Side-chain swaps in a nanobody against multiubiquitin

The target is multiubiquitin from Alicyclobacillus, possibly a single domain of it: MADHDQSHHDHDGNIFIDKKRYPIEKDAMTGSELKSLAGIPQDYELWLEVHSGEDDKIENTQSIELKSGMKFFSVPPVINPGSGR

The starting nanobody is: EVQLVESGGGLVQAGGSLRLSCAASGFTFSENDMTWYRQAPGKEREWVAAISSGGTTYYADSVKGRFTISRDNSKNTVYLQMNSLKPEDTAVYYCNVDVQTDDGEIDDYWGQGTQVTVSS

Structure prediction before any mutation:
């Protein structure tokens, strides 16, 4: 039964998506699930900030283990790359 | 005003130990998760360890089993006990917190860092 397989108390931190706090309630979530949690459209890019370097892009089907202090940000799709204005 | 001040760094031989401290002020320490990062020269800043407000701990694979993060809410301080140190652990270590400020946004704050140098 689930109470014999009770997971650890590792669900006690927070992640941050677009500068808003979200309690960790699962060991892992997909990019699609993270977007849904934060109200981000599915066609936006989602990125995990690794700081001072290239950030990790998170695909909709990619599962990522959640750890406290993870910082995600969204990027709208770009369709006019030469706009420059 | 949020302030984080790291201390406890230094020069240590491989296999040795150091304990880092981060003294925090300007926010409700007991309600916030705390994180350690590090940055070696010429490398990206790397997430190292975190501790939730409730005391749950998280570690990067590279330090698991050697480093222990802890907190003392009565002293507004987070610690990083670093054992079995390797030359690869040489870096500036930074304390980090993400807090909701008066304007309602979540902003991240960083200390000045403390240098850890592990010699062979």
């Amino acid at each position: 039964m689930a109470d014999h397989d009770q997971s650890h108390h590792d669900h006690d931190g927070n992640i941050f998506i677009d500068k808003k706090r979200y309690p960790i309630e699962k060991d892992a979530m997909t990019g699609s699930e993270l977007k849904s949690l934060a109200g981000i459209p599915q066609d936006y890019e989602l990125w995990l900030e690794v700081h001072s370097g290239e950030d990790d892009k998170i695909e909709n089907t990619q599962s990522i283990e959640l750890k406290s202090g993870m910082k995600f940000f969204s990027v709208p799709p770009v369709i006019n790359p030469g706009s420059g204005r | 005003e949020v302030q984080l001040v790291e201390s406890g760094g230094g020069l240590v031989q491989a296999g040795g130990s150091l304990r880092l401290s981060c003294a925090a002020s300007g926010f409700t320490f007991s309600e916030n998760d705390m994180t350690w990062y590090r940055q070696a020269p010429g490398k990206e800043r790397e997430w190292v360890a975190a501790i939730s407000s409730g005391g749950t701990t998280y570690y990067a694979d590279s330090v698991k089993g050697r480093f222990t993060i802890s907190r003392d809410n009565s002293k507004n301080t987070v610690y990083l006990q670093m054992n079995s140190l390797k030359p690869e652990d040489t870096a500036v270590y930074y304390c980090n917190v993400d807090v909701q400020t008066d304007d309602g946004e979540i902003d991240d704050y960083w200390g000045q860092g403390t240098q850890v140098t592990v010699s062979s």

All structures and binding effects here are computed, and none is measured. Numbering runs sequentially along each chain, without an antibody scheme.

The nanobody's CDR1 and CDR2 sit against the target's Asp12 to Asn14 and Lys67 to Ser68. CDR3 lies across the target's Phe16, Lys19 to Arg21, and Lys71, while framework residues reach its His51 to Gly53. Each candidate is compared with the parent, the best design so far. Swapped residues belong to the binder, and the residues they touch belong to the target.

1. Q: Ile106 in CDR3 packs on Phe16, Lys19, Lys20 and Arg21 and forms a backbone hydrogen bond with Lys19. Does Ile106 to Val weaken or strengthen the predicted grip? A: It strengthens it, and this candidate becomes the parent. Val keeps the backbone bond and packs only on Phe16 and Lys19, while binder Tyr37 gains a hydrogen bond to the target's Gly69 backbone. The smaller side chain may let the binder settle more comfortably.

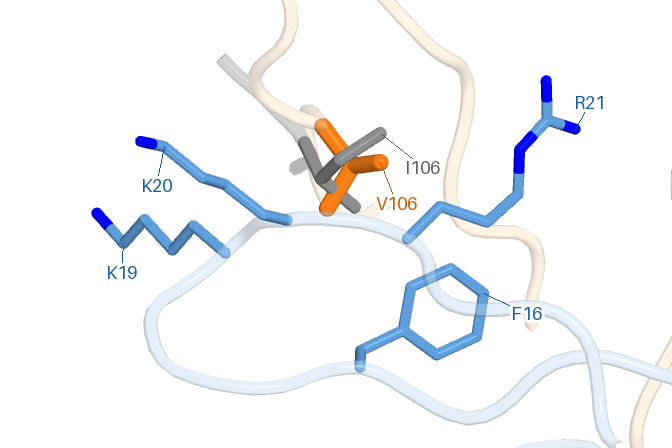
Ile106 to Val beside Phe16, Lys19, Lys20 and Arg21, with the old side chain gray, the new one orange and target residues blue. In every panel, a dashed line is a polar contact in that particular model; the text counts only contacts that most of the models share.

2. Q: Asp33 in CDR1 hydrogen-bonds to Asn14 and Ser68, and Thr56 in CDR2 to Asp12. Which is predicted to bind more tightly, the parent or a candidate with Asp33 to Ser and Thr56 to Arg? A: The parent, by far. The candidate finds no reliable binding position. Losing Asp33's bonds could be responsible, but this pair cannot separate the swaps.

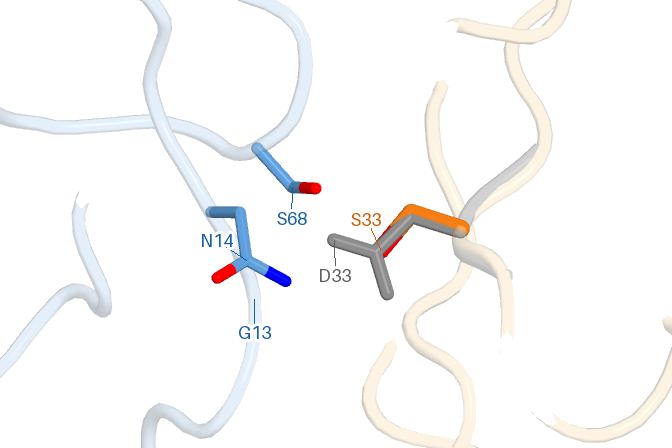
Asp33 to Ser near Gly13, Asn14 and Ser68, with the candidate laid onto the parent's pose.

3. Q: Asn32 in CDR1 has no lasting contact in the parent, and Thr56 bonds to Asp12. Does combining Asn32 to Tyr with Thr56 to Arg gain or lose predicted affinity? A: It gains, and both swaps carry forward. Tyr32 also lacks a steady partner, while Arg56 bonds to the Asp10 backbone and lies along Asp10, His11 and Asp12. A long, positive side chain plausibly suits this acidic stretch, though neither swap is tested alone.

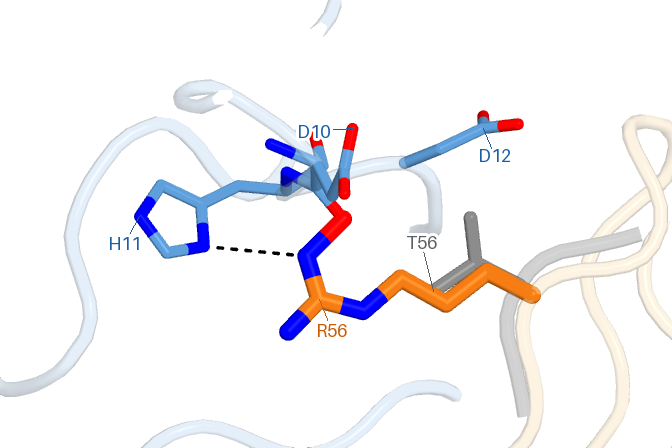
Thr56 to Arg beside Asp10, His11 and Asp12.

4. Q: Asp33 still bonds to Ser68 and to both the side chain and backbone of Asn14. Would Asp33 to Ser alone make the binder better? A: Probably not; it looks far worse. Ser only grazes Gly13, Asn14 and Ser68, the binder shifts, and binder Arg56 lets go of Asp10. Ser seems too short to replace a carboxylate that accepts several hydrogen bonds.

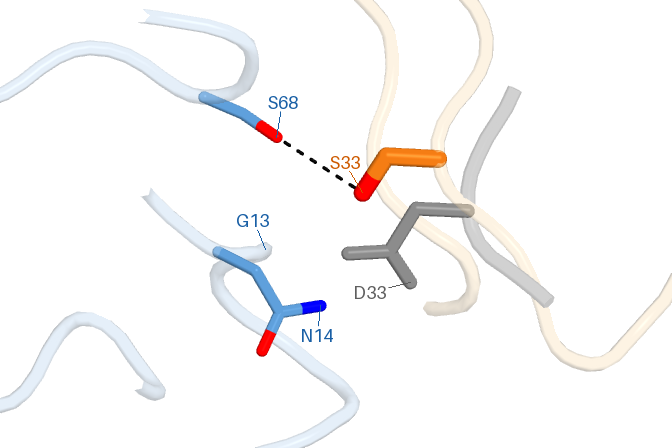
Asp33 to Ser beside Gly13, Asn14 and Ser68.

5. Q: Val106 packs on Phe16 and Lys19 and bonds to the Lys19 backbone. Does the reversal, Val106 to Ile, weaken or strengthen the modelled grip? A: It weakens it greatly. Ile keeps those contacts and adds Lys20 and Arg21. The direction agrees with the first candidate, but the contacts do not explain so large a loss.

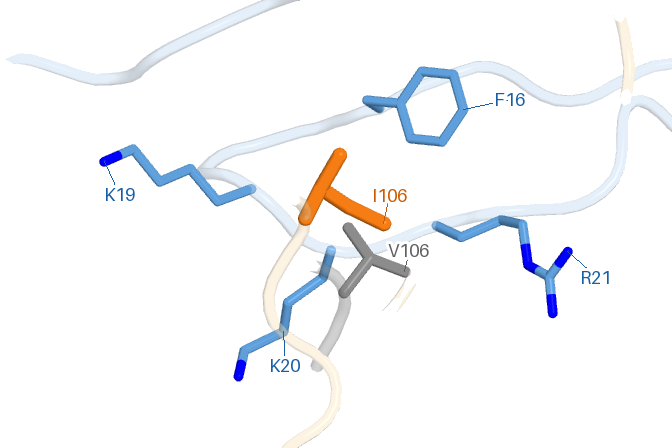
Val106 to Ile beside Phe16, Lys19, Lys20 and Arg21.

6. Q: Gln100 in CDR3 just brushes Arg21. Which is expected to bind more tightly, the Gln100 to Tyr candidate or the parent? A: The parent. Tyr packs on Arg21, and binder Val106 picks up Lys20 and Arg21. Extra packing here apparently does not help, and the contacts leave the loss unexplained.

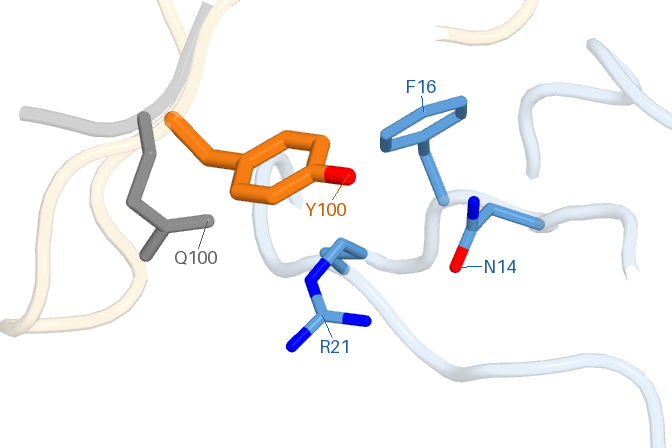
Gln100 to Tyr with Asn14, Phe16 and Arg21.

7. Q: At that same light contact with Arg21, does Gln100 to Asp gain or lose computed affinity? A: It gains, giving a new parent. Asp forms a salt bridge with Arg21, on which binder Tyr32 now packs. Binder Arg56 trades its hold on Asp10 for a salt bridge with Asp12. Pairing with Arg21's charge probably offers what the neutral Gln and Tyr cannot.

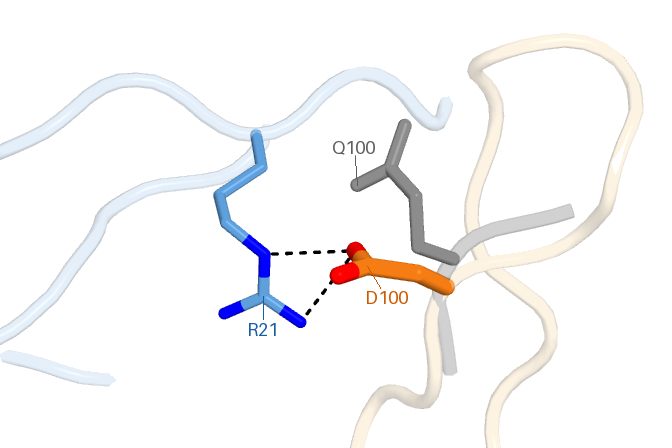
Gln100 to Asp beside Arg21.

8. Q: Gly54 in CDR2 grazes His11, and Glu105 in CDR3 packs on Lys19 and Lys20. Would Gly54 to His with Glu105 to Phe improve the binder? A: Probably not; it looks unchanged, so the parent stays. His packs on Asp12 and Phe on both lysines, while binder Arg56 loses its salt bridge. Gains and losses may cancel.

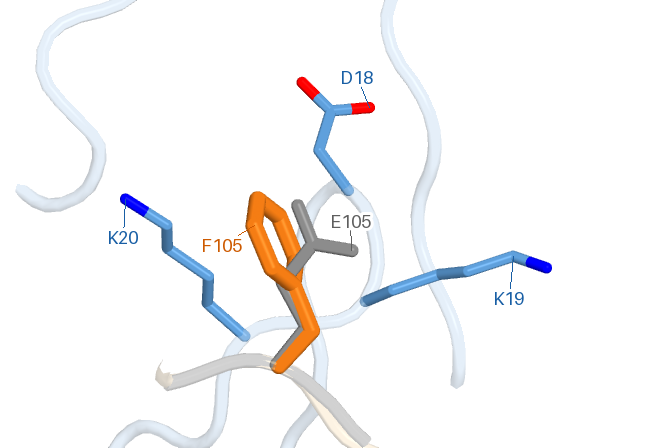
Glu105 to Phe with Asp18, Lys19 and Lys20.

9. Q: Ala50 in CDR2 rests on Ser68. Does Ala50 to Pro weaken or strengthen the predicted hold? A: It weakens it sharply. Pro still touches Ser68, but binder Tyr37, Glu46 and Ser52 lose their packing on the target's Lys71, Ser52 and Asp12, respectively. Proline is rigid and lacks a backbone NH, so it may distort the strand supporting this face.

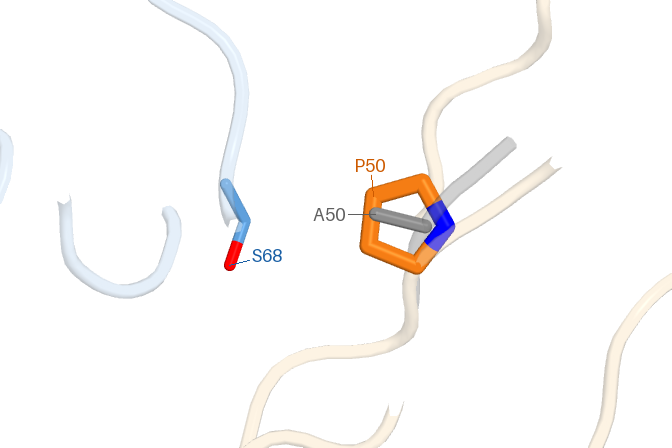
Ala50 to Pro beside Ser68.

10. Q: Asp33 packs on Gly13 and bonds to Asn14 and Ser68. Which binds more tightly in the prediction, the Asp33 to Arg candidate or the parent? A: The parent, by a wide margin. The candidate docks differently, with Arg33 against Glu49 and Phe73. A long, positive side chain probably cannot fit the site that Asp occupies.

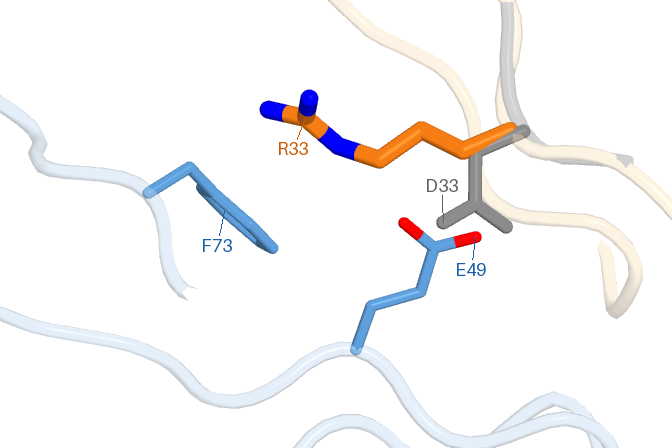
Asp33 to Arg near Glu49 and Phe73, with the parent laid onto the new pose.

11. Q: Glu105 lies against Lys19 and Lys20. Does Glu105 to Asp gain or lose predicted affinity? A: Neither; affinity is about the same, and the parent stays. Asp forms a salt bridge with Lys20, but water may compete for this pairing and leave little net benefit.

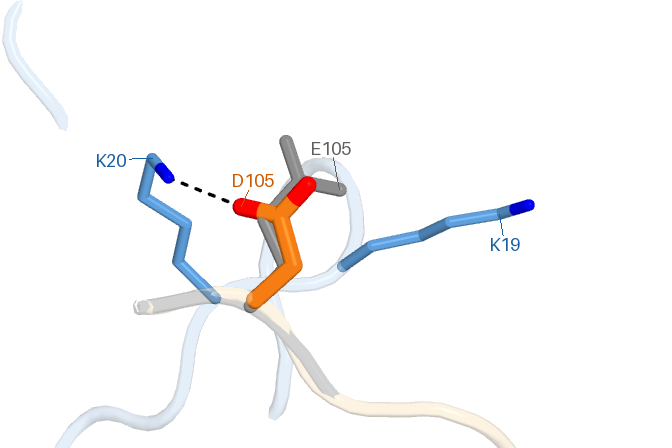
Glu105 to Asp beside Lys19 and Lys20.

12. Q: Against those two lysines, would Glu105 to Leu make the binder better? A: Probably not; it looks unchanged, and Glu stays. Leu packs on both, presumably along their hydrocarbon stems. This position seems indifferent to charge.

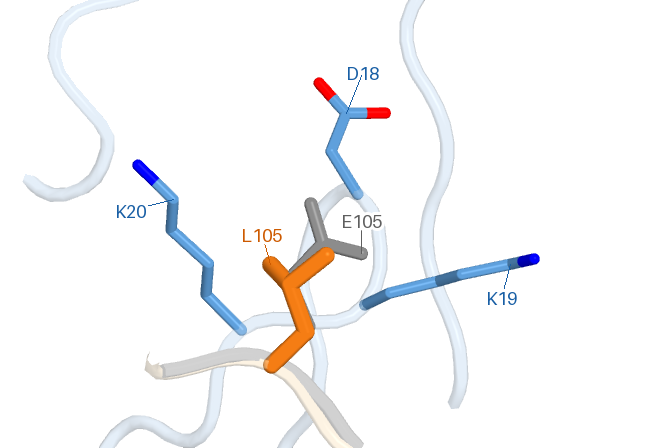
Glu105 to Leu with Asp18, Lys19 and Lys20.

13. Q: Asp33 holds Asn14 and Ser68, while Asp108 in CDR3 only skims Lys71. Does Asp33 to Phe with Asp108 to Glu weaken or strengthen the computed grip? A: It weakens it greatly, and no dependable pose emerges. Phe cannot make Asp33's side-chain hydrogen bonds and is the likelier cause, though the swaps are not separated.

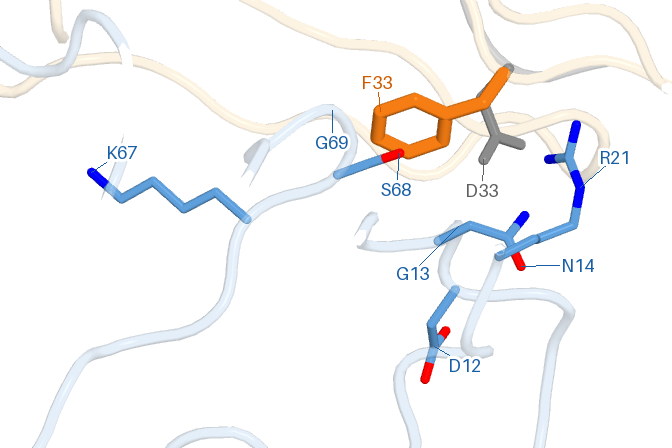
Asp33 to Phe among Asp12, Gly13, Asn14, Arg21, Lys67, Ser68 and Gly69, with the candidate laid onto the parent's pose.

14. Q: Asp33 sits between Gly13, Asn14 and Ser68. Which is modelled to bind more tightly, the Asp33 to Glu candidate or the parent? A: The parent. Glu bonds to Asn14, packs on Phe16 and forms a salt bridge with Arg21, but misses Ser68 and the Asn14 backbone. Binder Arg56 also loses its salt bridge. Keeping the charge seems to soften the loss, while the extra carbon likely misplaces the carboxylate.

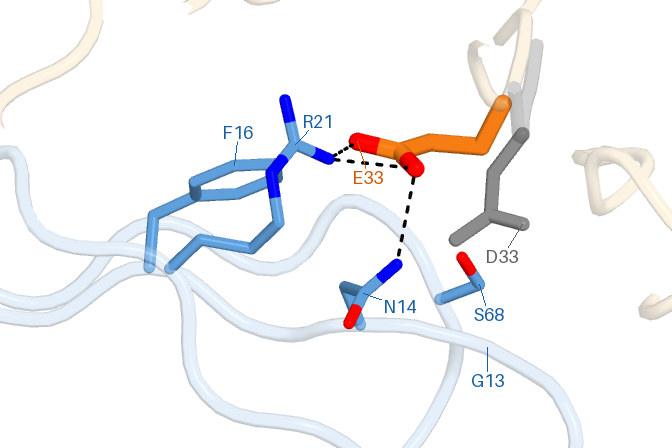
Asp33 to Glu with Gly13, Asn14, Phe16, Arg21 and Ser68.

15. Q: Asp98 in CDR3 packs on Phe16, bonds through its backbone to Arg21 and forms a salt bridge with Lys71. Does Asp98 to Tyr gain or lose expected affinity? A: It loses heavily. Tyr keeps the first two contacts but merely packs on Lys71, and binder Arg56's salt bridge goes too. Binder Asp108 now pairs with Lys71, which apparently cannot replace an acid at position 98.

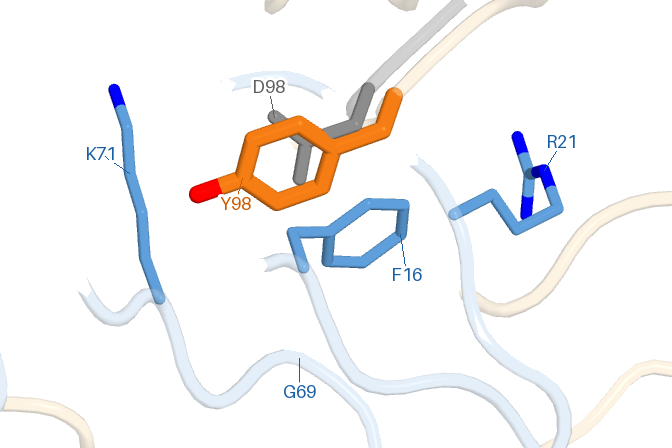
Asp98 to Tyr with Phe16, Arg21, Gly69 and Lys71.

16. Q: Tyr58 in CDR2 bonds to the Asp12 backbone and packs on Lys67 and Ser68. Would Tyr58 to Asn improve the binder? A: Probably not; it looks much worse. Asn hardly reaches Asp12 or Ser68, and binder Tyr59 loses its backbone bond to Lys67. The ring and hydroxyl likely tie two target loops to the binder.

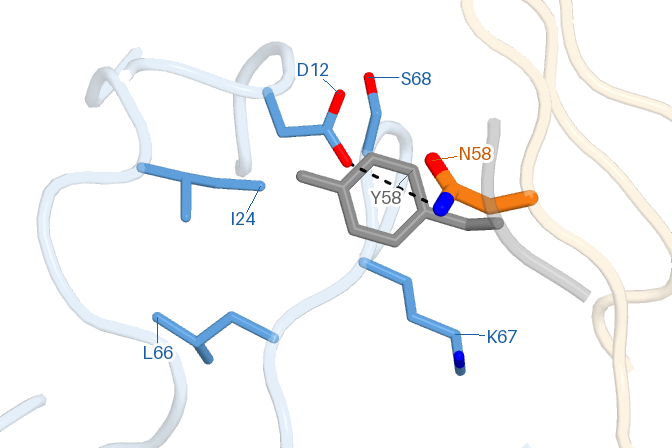
Tyr58 to Asn with Asp12, Ile24, Leu66, Lys67 and Ser68.

17. Q: Val106 now packs on Phe16, Lys19 and Arg21. Does Val106 to Phe weaken or strengthen the predicted grip? A: It weakens it. Phe keeps the backbone bond to Lys19 but stops packing on it. Binder Asp107 gains a salt bridge with Lys19, while binder Tyr32 and Asp98 lose Arg21. Crowding is plausible, though size alone does not explain why Ile costs more.

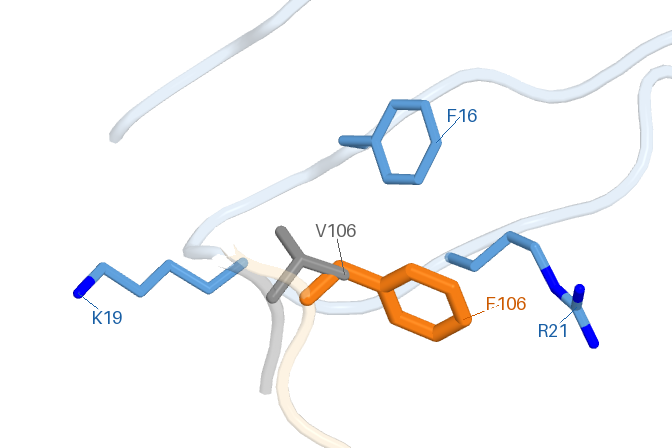
Val106 to Phe beside Phe16, Lys19 and Arg21.

18. Q: Tyr58 spans Asp12, Lys67 and Ser68. Which is predicted to bind more tightly, the Tyr58 to Arg candidate or the parent? A: The parent, by far. Arg forms a salt bridge with Asp12 but abandons Lys67 and Ser68, and the binder shifts, pulling its Ala50 off Ser68. The charge pair seems a poor substitute for the ring's packing.

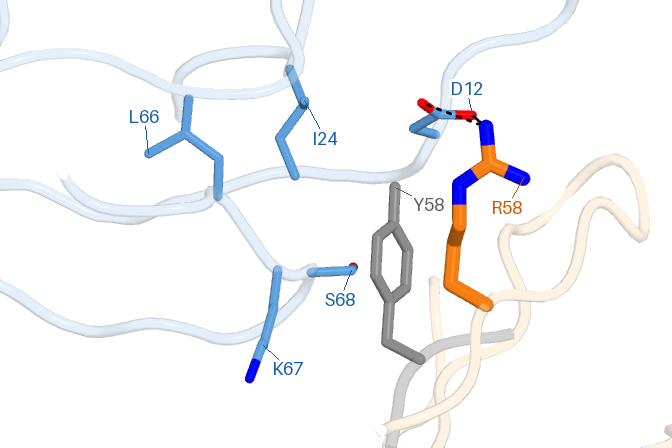
Tyr58 to Arg with Asp12, Ile24, Leu66, Lys67 and Ser68.

The best design is candidate 7, carrying Asn32 to Tyr, Thr56 to Arg, Gln100 to Asp and Ile106 to Val. It is predicted to bind far better than the start, with moderate confidence in the modelled interface.

Its sequence is: EVQLVESGGGLVQAGGSLRLSCAASGFTFSEYDMTWYRQAPGKEREWVAAISSGGRTYYADSVKGRFTISRDNSKNTVYLQMNSLKPEDTAVYYCNVDVDTDDGEVDDYWGQGTQVTVSS

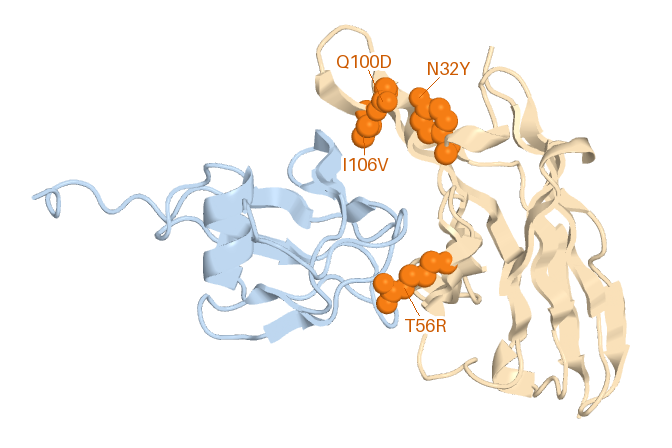
The final complex, target pale blue and binder pale orange, with side chains that differ from the start as orange spheres.

For this target, the predictions favor a binder with Asp33 bonding to Asn14 and Ser68, Tyr58 spanning Asp12, Lys67 and Ser68, and Ala50 resting on Ser68. In CDR3 they favor acids at 98 and 100, facing the target's Lys71 and Arg21, and a compact Val106 against Phe16. Binder Arg56, beside the acidic Asp12, is favored together with Tyr32, though their shares are unknown. Position 105 tolerates acidic or hydrophobic side chains. The predictions argue against replacing Asp33, even with Glu, and against Pro at 50, Asn or Arg at 58, Tyr at 98 or 100, and Ile or Phe at 106. Above all, they disfavor trading established hydrogen bonds and packing for a new contact.